# Designing a minibinder against a Crossiella acyl carrier protein

The target was an acyl carrier protein from an unclassified Crossiella.

Target sequence: MSTVDTLDSYRQELLDTVAEILGDKVQPDDHFLDVRGDSLTAAIINDRLIATRGCGVELSLFFESETLGELADHWASLVTEAKAAESEAVNHG

Starting minibinder: MKKKSKKSKKEERRERIKEILKEWEEAEEIAKEILEEYPDESDEERIYLAAERSAEEYGDSHPKLAVYLLRAYLRRLR

Co-folded model of the target and the binder:
Amino acid sequence: MSTVDTLDSYRQELLDTVAEILGDKVQPDDHFLDVRGDSLTAAIINDRLIATRGCGVELSLFFESETLGELADHWASLVTEAKAAESEAVNHG
Amino acid sequence: MKKKSKKSKKEERRERIKEILKEWEEAEEIAKEILEEYPDESDEERIYLAAERSAEEYGDSHPKLAVYLLRAYLRRLR
């Protein structure tokens, strides 16, 4: 499985989590506020992301990102960076 | 007809975001204050205190966020 496929998996995982908590389908081009997101649901979603992958995002990014796709990209990058740091330590160890 | 002085949808969203971030900051402060002020109270009592303080200071919708944040802090302290 390539790195691109892994990033797409994390992006989709965030989008799926948002849809689950909000109770409706969402699209990458949606803004969180436009799909009835609020402070409480952002916190719940972020807690779910932390529980699943060990990291979340700055909660302000749910609202400051222009789209859910941008939010998903950011989170996917954080997860990938954490995994890369683990791999780097092993390779040089 | 509402008088609109050229505010865009993006500008209105930015103002809404500022309100949301302020609510967040206030709720987080309340949760932290309760933890500091009532270290010996049960988790359940501290949750009620956070909801009560939030409602008194900021209104009805704010207490749900303060309670959620306090519960999250309590989970992470364990």

All structures here were computed rather than measured, so every effect on binding should be read as a prediction.

## Where helices 1 and 3 meet the target

Round 1 made the replacements R13F and Y68F. On the binder's helix 1, R13 lay against the target's H31 and formed a salt bridge with D34. On helix 3, Y68 covered the target's L40, A43, I44 and D47, hydrogen bonding to that aspartate. The pair was predicted to diminish binding, and the complex could not be modeled with confidence. Phenylalanine can supply neither polar interaction, though either loss might have been responsible.

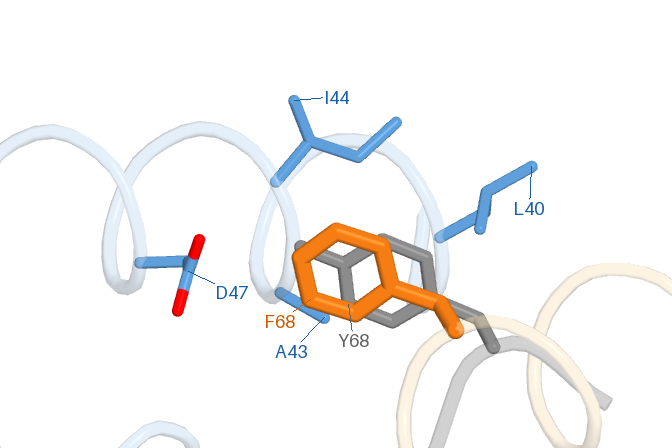
Y68F beside the target's L40, A43, I44 and D47, with the old side chain gray, the new one orange and target residues blue. Here and below, any dashes link polar atoms that lie close in one sampled model; the discussion ignores those that don't recur across predictions.

Round 2 returned to the starting design for L65K and R75N. L65 had rested on the target's S39, and R75 had paired with its D47. Binding was predicted to diminish, again without a reliable placement of the binder. Putting a charge into a leucine's nonpolar site was a plausible cause, although a salt bridge was sacrificed too.

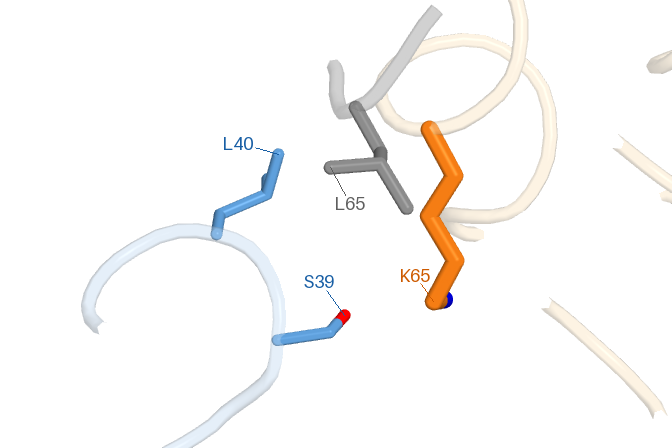
L65K with the target's S39 and L40.

Round 3 combined R13K, at the contact with the target's H31 and D34, with I20L, where isoleucine touched the target's L33 and F63. Predicted binding was essentially unchanged, and the starting design remained the incumbent. K13 preserved the arginine's contacts. L20 kept its hydrophobic partners, reached D38 and made a backbone hydrogen bond to S39, while the binder's L21 gained F63 and W24 lost A43. These small shifts may have canceled out.

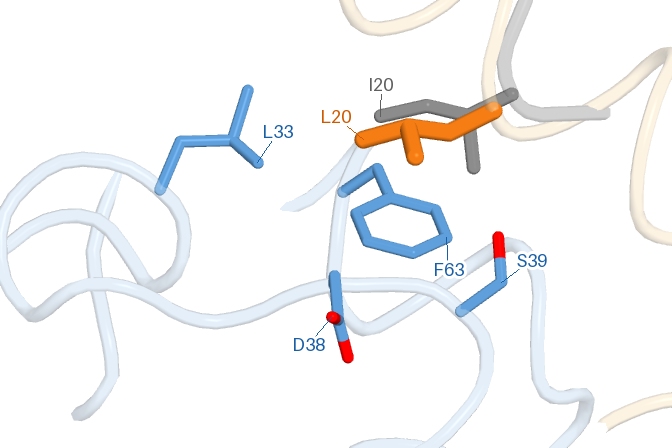
I20L among the target's L33, D38, S39 and F63.

In round 4, K64D and R75Q replaced a lysine lying along the target's L40 and the arginine paired with its D47. The predicted effect on binding was negligible, so neither was kept. D64 only grazed L40, and Q75 had no lasting partner. Both original contacts seemed dispensable here, which pointed tentatively to L65K as the trouble in round 2.

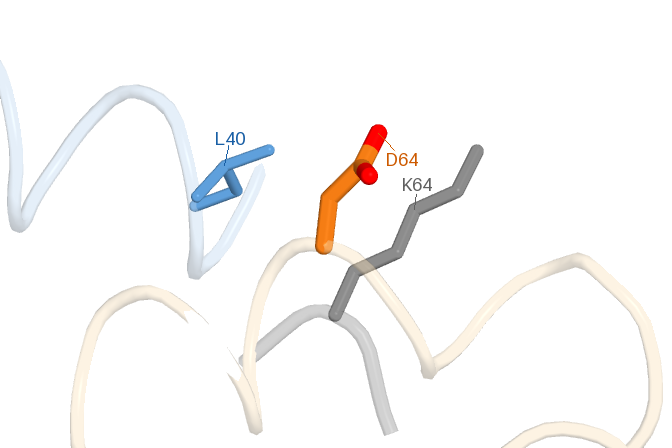
K64D next to the target's L40.

## The surface around the target's S39, A43 and L59

Round 5 brought W24L and R71Q. The tryptophan had sat against the target's S39, A43 and L59, whereas R71 made no consistent contact. Together they were predicted to boost binding, and this design became the incumbent. L24 retained S39 and L59 but exchanged A43 for F63; the binder's I17 also reached L33, and L21 reached E64. A smaller hydrophobe may have let helix 1 settle more snugly. Q71 stayed clear of the target, though an indirect contribution could not be excluded.

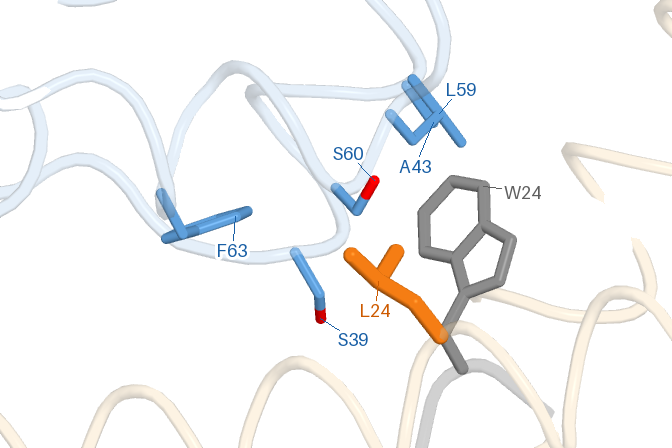
W24L with the target's S39, A43, L59, S60 and F63.

Round 6 introduced Y68V and A72S. The tyrosine spanned the target's L40, A43, I44 and D47, while the alanine only brushed D47. A boost in binding was predicted, and both were carried forward. V68 covered just A43 and I44, and S72 took over hydrogen bonding to D47. The binder's R75 gained I50 and A51, and L21 lost E64. The two replacements may have divided the tyrosine's job, with a compact hydrophobe for the nonpolar patch and a short hydroxyl for the carboxylate.

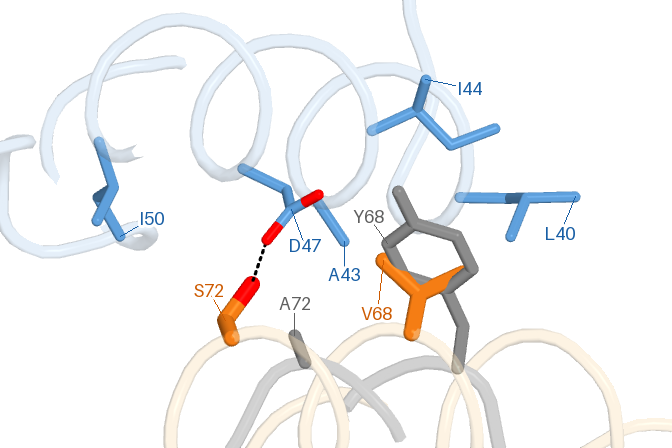
Y68V and A72S facing the target's L40, A43, I44, D47 and I50.

Round 7 tested I20N and L69R. In the incumbent, I20 touched the target's S39 and F63, and L69 skimmed its A43 and L59. This pair was predicted to boost binding and gave the new incumbent. N20 stayed against F63 while hydrogen bonding with S39 through both backbone and side chain, and R69 lay against L59. The binder's I17 let go of L33, and R75 of I50 and A51. An amide probably suited the exposed polar groups of S39, but the credit could not be divided between the replacements.

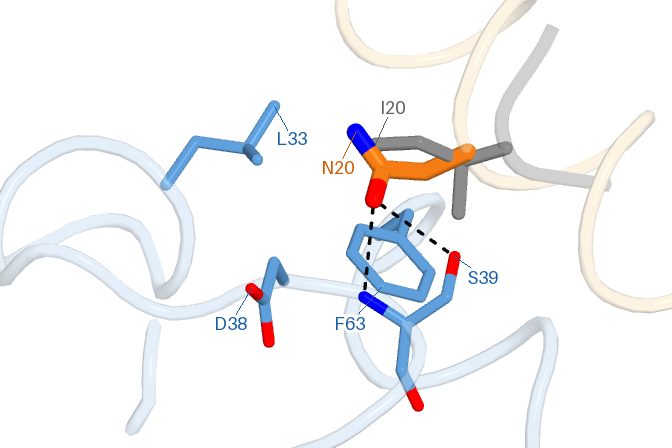
I20N beside the target's L33, D38, S39 and F63.

## The polar rim, from H31 to E64

Round 8 paired L21M with S72R, changing the leucine against the target's S60 and the serine bonded to its D47. Binding was predicted to diminish sharply, so the round 7 design stood. M21 added F63 to its S60 contact, and R72 formed a salt bridge with D47. Those apparent gains did not explain the result, although a long arginine may have crowded a space that suited serine.

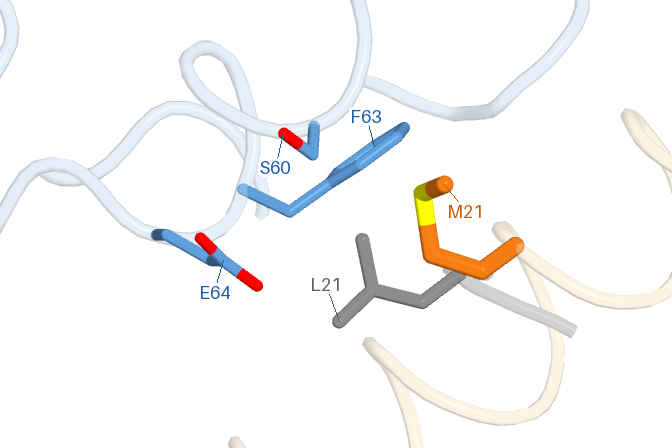
L21M near the target's S60, F63 and E64.

Round 9 tried R13K with R69L, replacing the arginines at the target's H31 and D34 and at its L59. The combination was predicted to diminish binding greatly. K13 kept the D34 salt bridge but lost H31, and L69 made only glancing contact with A43 and L59. Because R13K had been tolerated in round 3, albeit in another background, suspicion fell mainly on the loss of R69.

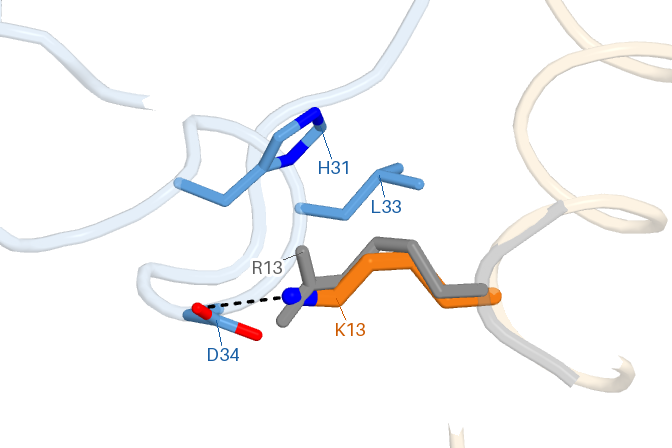
R13K with the target's H31, L33 and D34.

Round 10 made S5G, in a binder loop that did not engage the target, and E23K, at a glutamate hydrogen bonded to the target's S39. Binding was predicted to stay about level, and the incumbent was retained. G5 remained out of contact, and K23 merely brushed S39. The glutamate's bond appeared expendable, perhaps because the binder's N20 already engaged that serine.

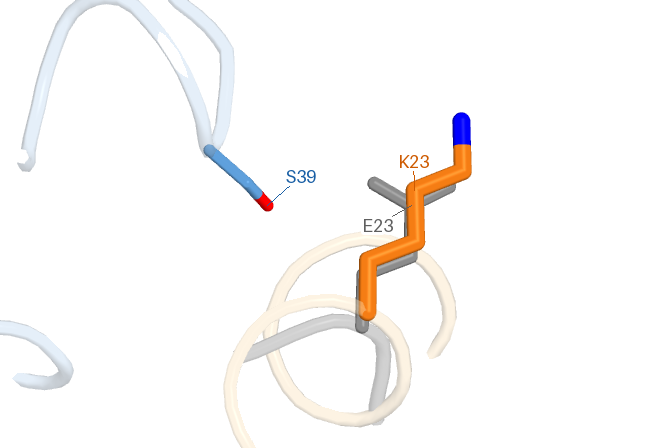
E23K next to the target's S39.

In round 11, R13K and R69K put lysines in place of the arginines that met the target's H31 and D34 and its L59. The prediction was for greatly diminished binding. Yet both lysines kept those contacts, and the binder's I17 regained L33, so the contacts offered no explanation. Positive charge alone was apparently insufficient, and arginine's reach or flat guanidinium group may have mattered, most likely at position 69.

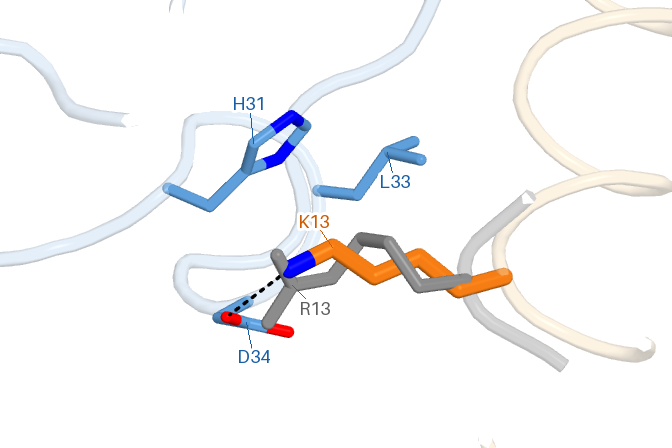
R13K alongside the target's H31, L33 and D34.

Round 12 combined R13L with V68K. The arginine had the target's H31 and D34 as partners, and the valine sat on its A43 and I44. These replacements were predicted to diminish binding severely, and the round 7 design stayed in place. L13 touched H31 and L33 but could not form the salt bridge. K68 stretched across L40, A43, I44 and D47, pairing with the aspartate. That new bridge may not have repaid the loss of the old one or the cost of laying lysine over a hydrophobic patch.

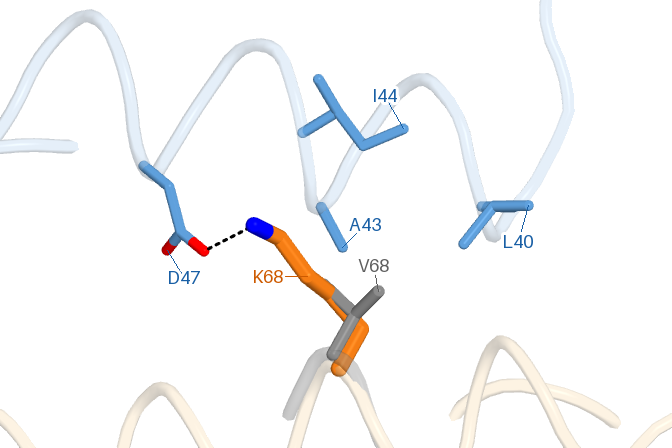
V68K across the target's L40, A43, I44 and D47.

## Hydrogen bonds at L33, S39 and D47, and nearby packing

Round 13 made R16F and N20I. R16 had lain against the target's L33 and hydrogen bonded to its backbone, while N20 bonded to S39 and touched F63. Diminished binding was predicted. F16 and I20 kept only the nonpolar contacts, with L33 and F63 respectively. The binder's I17 picked up L33 and R75 picked up I50 and A51, but this extra packing apparently could not make up for the missing hydrogen bonds.

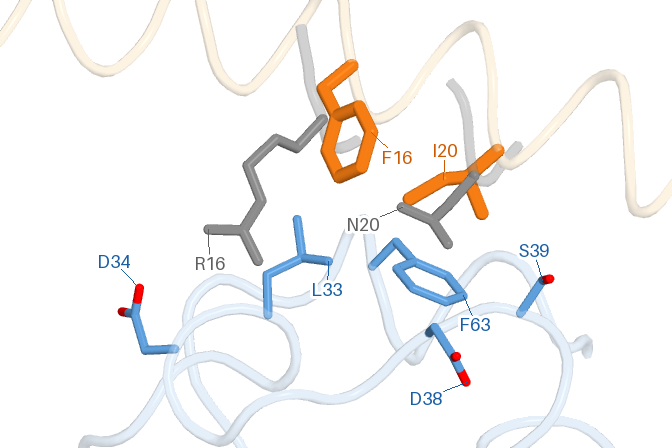
N20I and R16F with the target's L33, D34, D38, S39 and F63.

Round 14 introduced L21K and L65I, at leucines that touched the target's S60 and its S39 and L40, respectively. They were predicted to diminish binding by a wide margin. K21 held S60 and added a salt bridge to E64, I65 kept the leucine's partners, and R75 reached I50 and A51. The contacts gave no clear cause. Leucine's shape may have mattered at either site, and it also favors a helix more than β-branched isoleucine does.

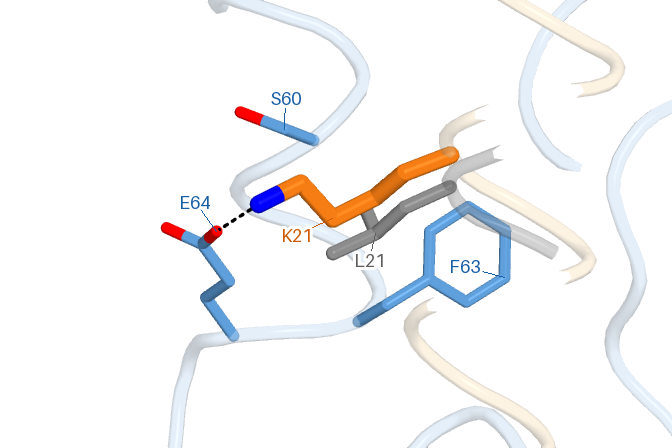
L21K by the target's S60, F63 and E64.

Round 15 coupled E23D with R69K, shortening the binder's hydrogen-bond partner for the target's S39 and altering the side chain against its L59. Binding was predicted to diminish steeply. D23 hardly reached S39, while K69 still lay on L59. Since round 10 had given up the same hydrogen bond without evident cost, R69K was the likelier cause, in keeping with round 11.

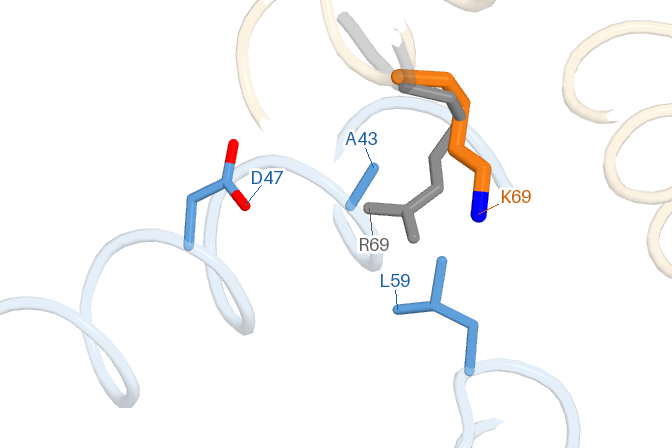
R69K near the target's A43, D47 and L59.

Round 16 tested R16Y and S72K, at the binder residues hydrogen bonded to the target's L33 backbone and to its D47. The pair was predicted to diminish binding markedly. Y16 stayed against L33 without the bond, and K72 scarcely met D47 despite its complementary charge. Either loss could have contributed, and as in round 8, a long basic residue seemed a poor substitute for serine.

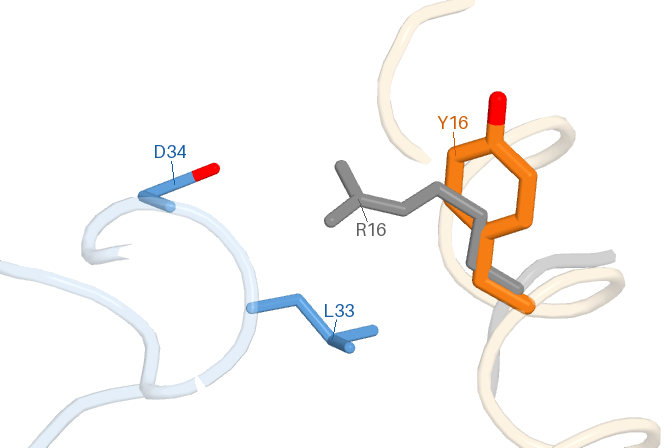
R16Y beside the target's L33 and D34.

Round 17 brought L21H and R69G, where leucine had touched the target's S60 and arginine its L59. Here the predicted effect was to diminish binding substantially. H21 kept S60 and hydrogen bonded to E64, but G69 lost touch with the target. Glycine removed the L59 contact and may have loosened helix 3, which could have masked any effect of the histidine.

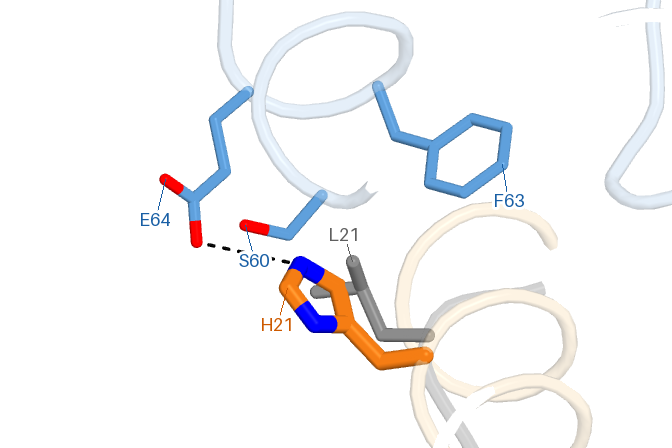
L21H with the target's S60, F63 and E64.

Round 18 combined I17K with N20I. Both original residues touched the target's F63, and N20 also bonded to its S39. Binding was predicted to diminish heavily. K17 lay along F63 and E64, and I20 touched S39 and F63 without hydrogen bonding. The binder's R75 gained I50 and A51, and R76 gained I50. Losing the asparagine probably hurt, as in round 13, and placing a charge beside the aromatic ring may have added to the cost.

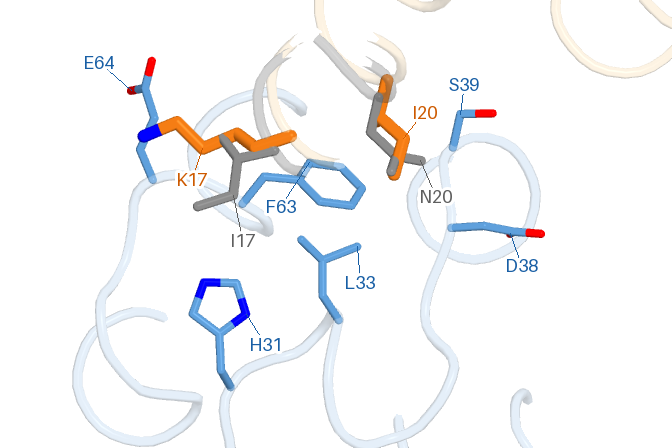
N20I and I17K among the target's H31, L33, D38, S39, F63 and E64.

Round 19 made R13T and S72G, replacing the binder's salt-bridge partner for the target's D34, which also touched H31, and its hydrogen-bond donor to D47. The two were predicted to diminish binding strongly. T13 only brushed L33, and G72 only brushed D47. Both aspartates had lost a polar partner at once, a plausible cause that could not be apportioned between the sites.

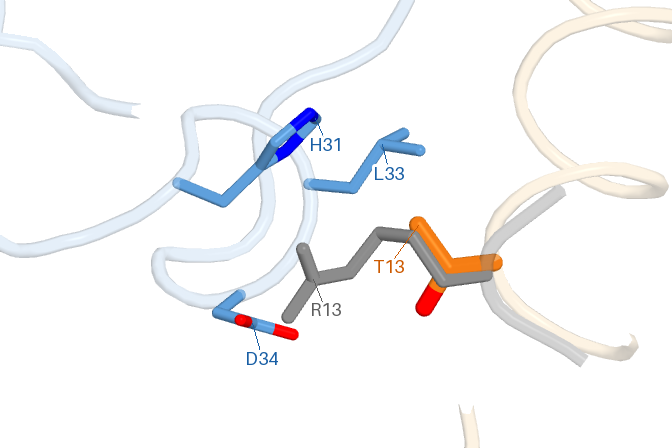
R13T near the target's H31, L33 and D34.

## The whole interface

The best design was the incumbent from round 7, carrying I20N, W24L, Y68V, L69R, R71Q and A72S. Its interface was modeled with confidence, and it was predicted to bind far better than the starting design.

Final minibinder: MKKKSKKSKKEERRERIKENLKELEEAEEIAKEILEEYPDESDEERIYLAAERSAEEYGDSHPKLAVVRLQSYLRRLR

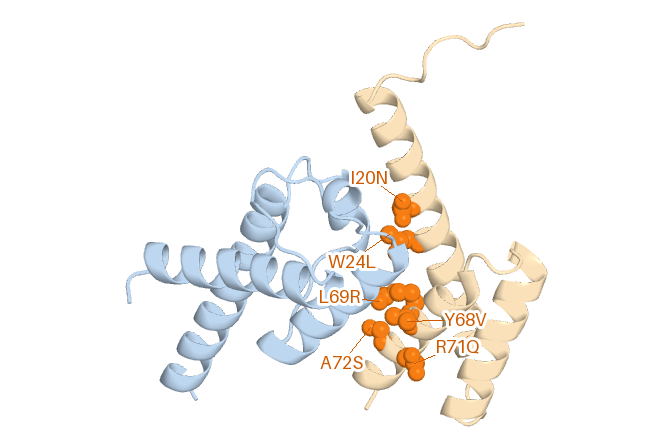
The final complex, with the target pale blue, the binder pale orange and side chains that differ from the start shown as orange spheres.

Because replacements always came in pairs, preferences at single positions remained inferences. The predictions favored modest aliphatic side chains on the binder's contact face: I17 and L24 against the target's F63, with L24 also on L59, L21 against S60, L65 against S39 and L40, and V68 against A43 and I44. Around these, they favored well-placed polar groups: a basic residue at 13 for the target's D34, R16 for the L33 backbone, N20 for S39 and S72 for D47. At 69, beside the target's L59, they favored arginine, with even lysine appearing inadequate. The binder's contacts from positions 23, 64 and 75 seemed less important.

The predictions argued against lysine in the aliphatic sites, long basic residues or glycine at 72, and trading the polar anchors for hydrophobes. Although the target was acidic, new salt bridges to its D47 or E64 appeared only in designs predicted to bind far more weakly. The models favored a close fit and short, well-aimed hydrogen bonds over extra bulk or extra charge pairs.